Target, an HPt domain-containing protein from Minwuia (residues unprefixed): MTEHFDAAAFGALRQTLGDQMVEMLLGKYLVQMEEKIGLLRQGVEARDMAQVRQQAHDLTSSSGSVGLGAMRDKASECEFAVKEGREDAALERARELIALAPETAAAIREAFPGLP

Starting antibody Fv (heavy chain H: and light chain L:, each numbered sequentially): VH: EVQLQESGPSLVKPSQTLSLTCSVTGDSVTSNYWSWIRKFPGNKLEYMGYITSADYTNYHPSLKSRISITRDTSKNQHYLQLSSVTTEDTATYYCANLLTKYWGEGTLVTVSA VL: DIVLTQSPATLSVTPGDSVSLSCRASQSITFFLHWYQQKSHESPRLLIKYAKRLMSGIPSRFSGSGSGTDFTLSINSVETEDFGMYFCQQLDDFPLTFGGGTKLEIK

In silico complex, binder last:
Amino acid sequence: MTEHFDAAAFGALRQTLGDQMVEMLLGKYLVQMEEKIGLLRQGVEARDMAQVRQQAHDLTSSSGSVGLGAMRDKASECEFAVKEGREDAALERARELIALAPETAAAIREAFPGLP
Amino acid sequence: EVQLQESGPSLVKPSQTLSLTCSVTGDSVTSNYWSWIRKFPGNKLEYMGYITSADYTNYHPSLKSRISITRDTSKNQHYLQLSSVTTEDTATYYCANLLTKYWGEGTLVTVSA
Amino acid sequence: DIVLTQSPATLSVTPGDSVSLSCRASQSITFFLHWYQQKSHESPRLLIKYAKRLMSGIPSRFSGSGSGTDFTLSINSVETEDFGMYFCQQLDDFPLTFGGGTKLEIK
Repeated sequence: MTEHFDAAAFGALRQTLGDQMVEMLLGKYLVQMEEKIGLLRQGVEARDMAQVRQQAHDLTSSSGSVGLGAMRDKASECEFAVKEGREDAALERARELIALAPETAAAIREAFPGLP
Repeated sequence: EVQLQESGPSLVKPSQTLSLTCSVTGDSVTSNYWSWIRKFPGNKLEYMGYITSADYTNYHPSLKSRISITRDTSKNQHYLQLSSVTTEDTATYYCANLLTKYWGEGTLVTVSA
Repeated sequence: DIVLTQSPATLSVTPGDSVSLSCRASQSITFFLHWYQQKSHESPRLLIKYAKRLMSGIPSRFSGSGSGTDFTLSINSVETEDFGMYFCQQLDDFPLTFGGGTKLEIK
């Protein structure tokens, strides 16, 4: 299990649902993550903190639901920084989250090479 | 290798309940989601529904009032019941896993008086 | 329901020809499309999952392409064993639906 997955949560998910259903859920996650990262990037460029918060919030929830602990944690840090009014910290966390996304996609495809 | 085999009557009278059994054998199934699909005359395929390992079911909306999919894990079997059949239910019935990688051989069921 | 429209309904070819079969979805299904082959008196066989991923044991002359609403199954140099029905299936939203099929037959 790579550092991108919360080993306990992801392992429990696979045991409960089976690998075929988990593969399908991760496929749906990949589509959603790519869309939300695109919107997050636009928010960072515009310094639109409402957009940054919204996408970070959605990524926290979606990443947690499929056991992607690294994405969940980084997204949560970004959302928390926005809520505390720490704009520059939030934008830095958002850039880190954007950089993490392709690494996360690669880890998902390595674990489930049948996904596109 | 997973193998699926349908069994049940090949002829059912209108208004009766069609009952089929799918027997699953093999040693490599990591998910036990079981589906029923039917193929009408003219080659139209319909995904009828599935049952999960937790007995959650999801049925095609057009069949919801008439269909029941159940399972018996001790026998590695799952079952289709379709009530109040008409001649329009004449089809070849297949069991399959959720993602339809594994299919049974299919069984033709004719609904006729 | 997501409607999948397959074309042509019938494709008559000589062994050695290369062919393309079309499947079009009524709305975007991103990459959630499978391709099946069904030969006479056999059950369907999964050829390609998620639009482009060739299943183990399927000859490399089969390939899939497309995303969104337009998908293609290609067979490079048809063999005599390839004749039969080909179906696409979407897995994006329930109810899961199939296309009407393309019959590949010998000319």

All structures and effects on binding described here come from computed models of the complex, not from measurements.

## Step 1: H:L99W

H:L99 in CDR-H3 rests against target Q20. Replacing it with tryptophan is predicted to impair binding, so the starting design remains the current lead. The variant cannot be placed reliably on the target, and the indole may simply be too large here.

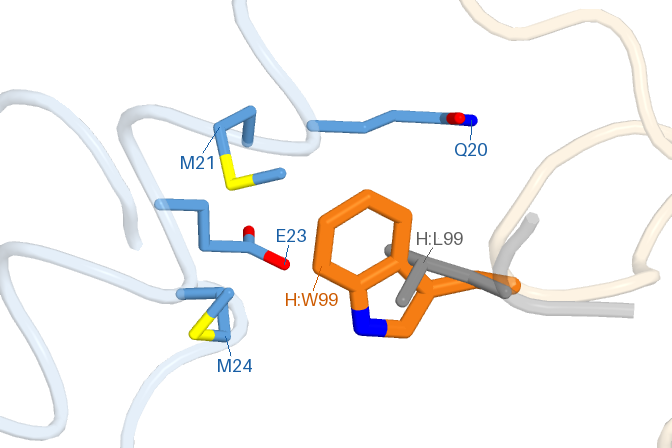
H:L99W near target Q20, M21, E23 and M24, with the old side chain gray, the new one orange and target residues blue. These views use one predicted model apiece and draw its polar contacts as dashes; the text follows the consensus of the predictions, so the two can differ.

## Step 2: H:Y33R

H:Y33 in CDR-H1 lies against L17 and M21 and hydrogen-bonds to the L17 backbone. The arginine variant is predicted to bind more weakly. It keeps the L17 interactions but trades M21 for G18, suggesting that a charged chain covers this nonpolar patch less well than a ring.

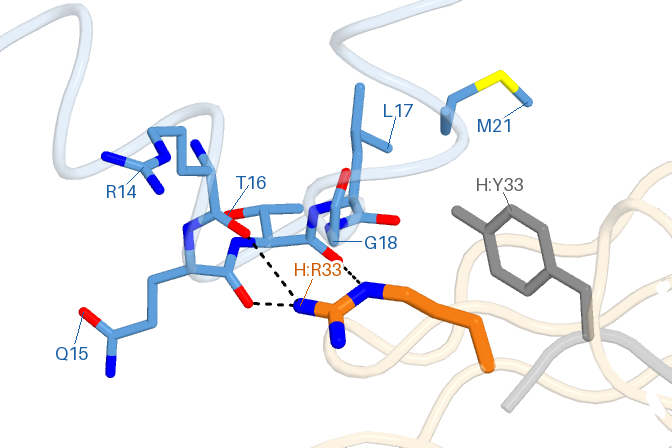
H:Y33R with target L17, G18 and M21.

## Step 3: L:Y50F

L:Y50 in CDR-L2 hydrogen-bonds to E23 and contacts E23, L115 and P116. Removing its hydroxyl is predicted to improve binding, and L:Y50F joins the current lead. Phenylalanine loses the hydrogen bond, keeps the packing and adds M24. These largely nonpolar surroundings probably suit a plain ring better.

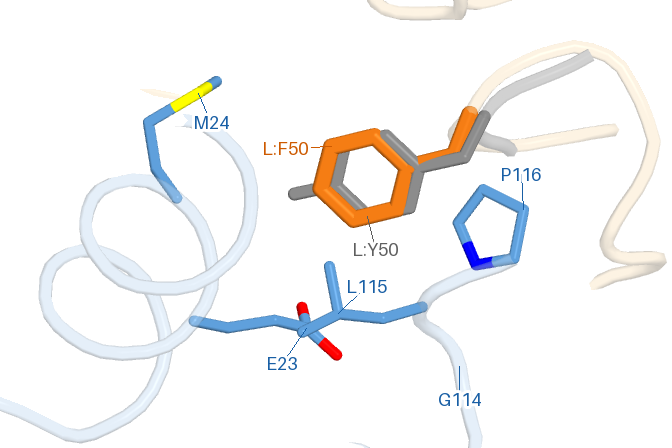
L:Y50F among target E23, M24, L115 and P116.

## Step 4: L:D92Y

L:D92 in CDR-L3 holds K28 through a salt bridge and a hydrogen bond from its own backbone. Tyrosine here is expected to hurt badly. Only the backbone bond survives, so the lost charge pairing is the likely cause.

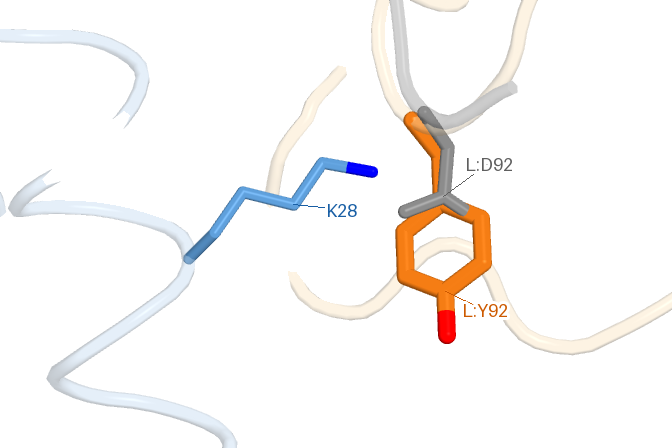
L:D92Y beside target K28.

## Step 5: H:T30V

H:T30 in CDR-H1 only grazes D19 and Q20. Valine leaves predicted binding about the same and is not kept. It makes no lasting contact, as fits a position on the rim.

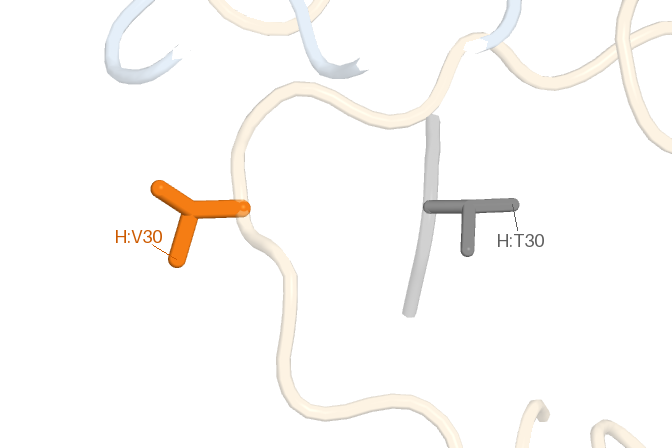
H:T30V, with the old binder overlaid on the new pose and no target residue near enough to draw.

## Step 6: H:K101G

H:K101 in CDR-H3 has only marginal contact with Q20. Cutting it back to glycine is predicted to impair binding. The position loses touch with the target, H:N32 gains G18, H:T100 gains Q20, and L:F50 loses M24. These scattered shifts suggest that the lysine helps set how the loop or the whole binder sits.

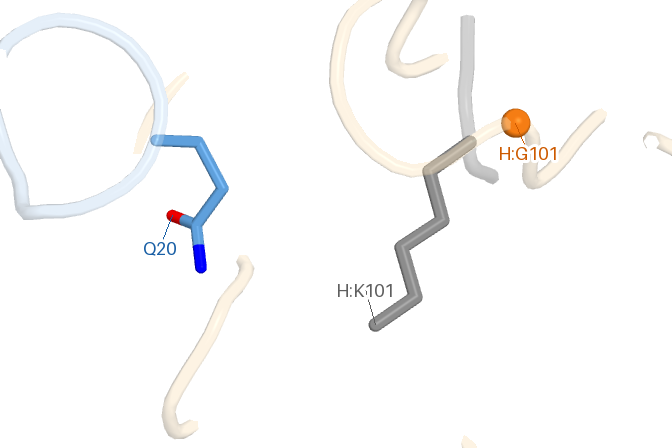
H:K101G near target Q20.

## Step 7: H:S53P

H:S53 in CDR-H2 brushes T16. Proline is expected to neither help nor hurt, and the current lead stands. The faint T16 contact persists, so the loop seems to accept a rigid residue without benefiting.

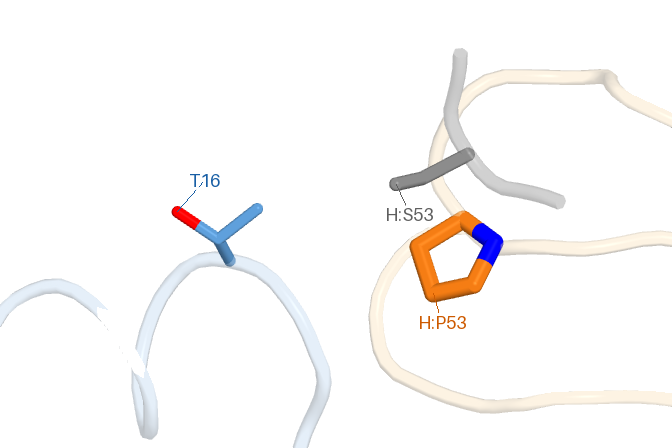
H:S53P beside target T16.

## Step 8: L:F50T

Threonine replaces L:F50, which sits against E23, M24, L115 and P116. This variant is predicted to bind far more weakly. No dependable pose emerges. A short polar side chain probably cannot span the surface that either aromatic ring covers.

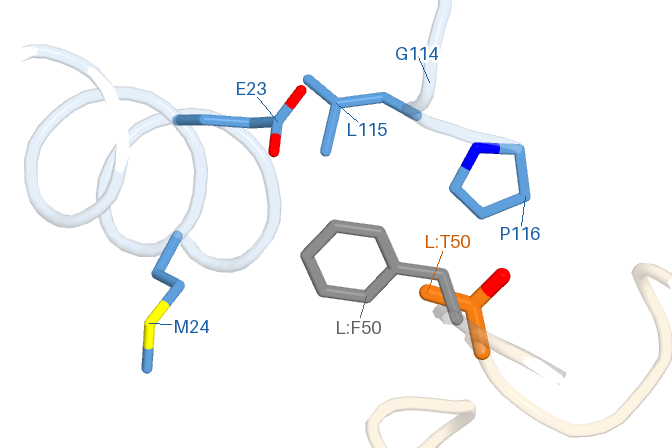
L:F50T with target E23, M24, L115 and P116.

## Step 9: H:L99I

H:L99, still against Q20, becomes isoleucine. Predicted binding is essentially unchanged, and leucine stays. Isoleucine keeps the Q20 contact, plausibly because it is similar in size and character. A new hydrogen bond from H:S53 to the T16 backbone brings no evident gain.

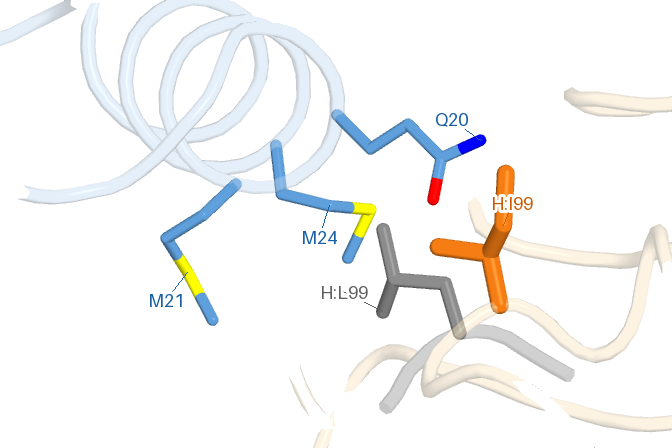
H:L99I near target Q20, M21 and M24.

## Step 10: L:R53T

L:R53 in CDR-L2 lies along G114 and P116 and hydrogen-bonds to the L115 backbone. Threonine is expected to help, and the mutation is carried forward. It contacts G114 and hydrogen-bonds to that residue's backbone instead. A compact side chain may meet the target's tail at a lower cost in flexibility than arginine.

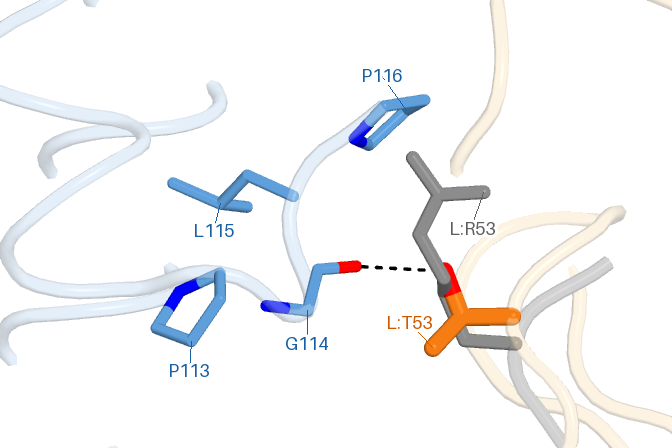
L:R53T along target P113 to P116.

## Step 11: H:L99F

In the current lead, H:L99 touches M24 as well as Q20. The phenylalanine variant is predicted to bind about as tightly and is set aside. Its ring meets the same residues, so the site appears to accept various hydrophobic shapes smaller than tryptophan.

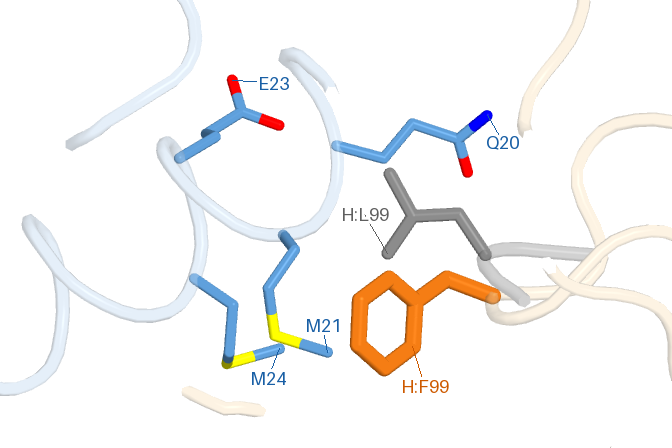
H:L99F near target Q20, M21, E23 and M24.

## Step 12: H:Y33F

H:Y33 now rests only on M21 and no longer shows its hydrogen bond to L17. Phenylalanine is predicted to improve binding and enters the current lead. It keeps M21, while L:F32 gains V31. The ring is probably the useful part, and an unpaired hydroxyl may be costly to draw out of water.

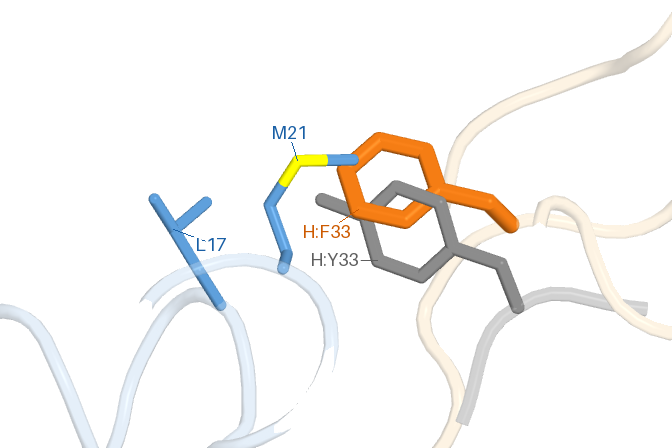
H:Y33F with target L17 and M21.

## Step 13: H:N32K

H:N32 in CDR-H1 skims T16, L17 and G18. Lysine makes no appreciable difference to predicted binding and is not adopted. It skims Q15 and T16 instead, and H:F33 picks up L17. The position seems too loosely engaged for the swap to matter.

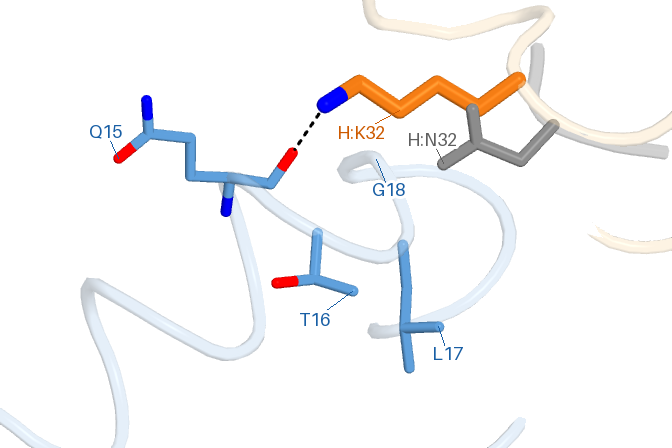
H:N32K alongside target Q15 to G18.

## Step 14: L:F32E

L:F32 in CDR-L1 covers M24, G27, K28 and V31. Glutamate is predicted to impair binding severely, and the model finds no convincing placement. Glycine leaves a shallow hollow in a helix surface that a ring can fill. A carboxylate probably suits this spot poorly, even with K28 nearby.

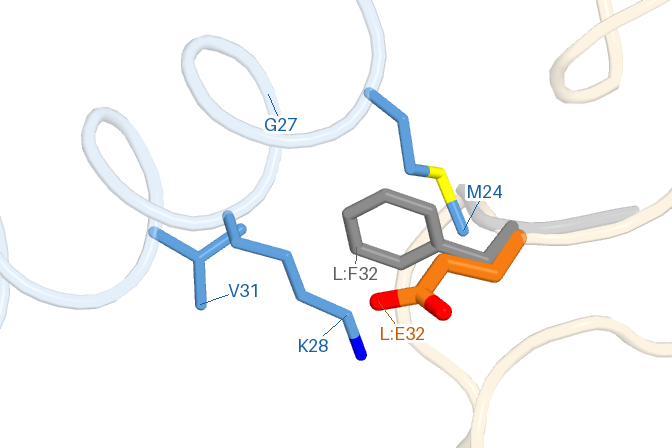
L:F32E overlaid on the earlier design's pose, with target M24, G27, K28 and V31.

## Step 15: L:F31Y

Neighboring L:F31 contacts G27, V31 and P116. Tyrosine is expected to have little effect, so phenylalanine stays. The packing is preserved, a hydrogen bond forms to the G27 backbone, and H:F33 gains L17. The new bond may only repay the cost of stripping water from the hydroxyl.

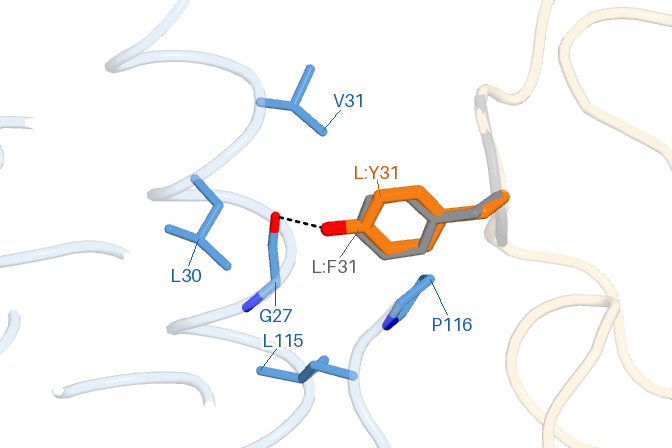
L:F31Y among target G27, V31 and P116.

## Step 16: H:S53N

H:S53 has no persistent target contact at this point. With asparagine, the design is predicted to bind more tightly and becomes the current lead. H:N53 only brushes T16, but H:F33 gains L17 and H:L99 gains M21. The effect may be indirect, though the L17 contact also appears in neutral variants, so the contacts do not fully explain it.

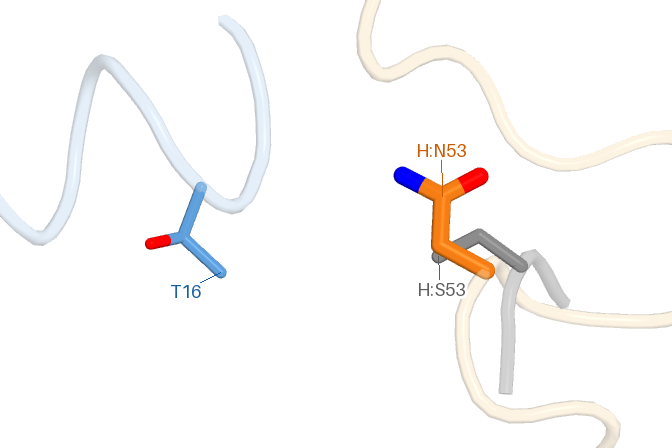
H:S53N beside target T16.

## Step 17: H:K101E

H:K101, still just within reach of Q20, becomes glutamate. The charge reversal is expected to hurt and is dropped. H:E101 sits close to the likewise negative E23. H:L99 loses M21 and L:F32 loses V31, although H:N53 gains a hydrogen bond to the T16 backbone. Repulsion probably contributes, and since glycine also fares worse, the positive charge itself may be useful.

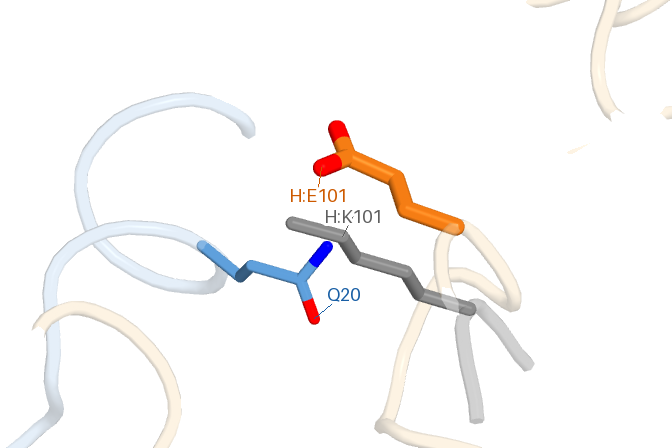
H:K101E near target Q20.

## The resulting design

The best design carries H:Y33F, H:S53N, L:Y50F and L:R53T. It is predicted to bind far more tightly than the start, with a confidently modelled interface.

Final sequence: VH: EVQLQESGPSLVKPSQTLSLTCSVTGDSVTSNFWSWIRKFPGNKLEYMGYITNADYTNYHPSLKSRISITRDTSKNQHYLQLSSVTTEDTATYYCANLLTKYWGEGTLVTVSA VL: DIVLTQSPATLSVTPGDSVSLSCRASQSITFFLHWYQQKSHESPRLLIKFAKTLMSGIPSRFSGSGSGTDFTLSINSVETEDFGMYFCQQLDDFPLTFGGGTKLEIK

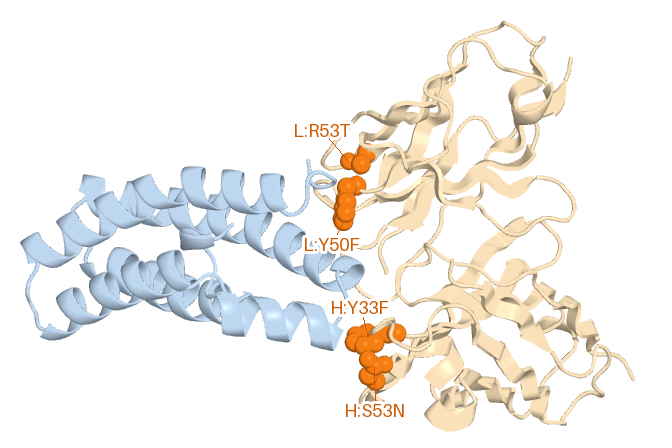
The whole final complex, with the target pale blue, the binder pale orange and side chains that differ from the start as orange spheres.

## What this target wants

The predictions favor aromatic rings on the target's nonpolar surfaces: L:F32 over M24, G27, K28 and V31, L:F50 between M24 and the C-terminal tail, and H:F33 by L17 and M21. Phenylalanine is preferred to tyrosine at L:50 and H:33, while either serves at L:31. H:L98 and H:L99 cover the patch around M21, and isoleucine or phenylalanine can stand in at H:99.

Around this core, the models favor an acidic L:D92 facing K28 and retain the L:K49 salt bridge to E23 and the H:N97 hydrogen bond to Q20, though those last two positions are untested. They also prefer a compact threonine at L:53 against the G114 backbone, lysine at H:101 and, for less clear reasons, asparagine at H:53.

The predictions argue against replacing the core rings with charged or small polar residues, breaking the K28 salt bridge, placing tryptophan at H:99, or putting glycine or glutamate at H:101. An extra hydrogen bond alone does not reliably improve predicted binding.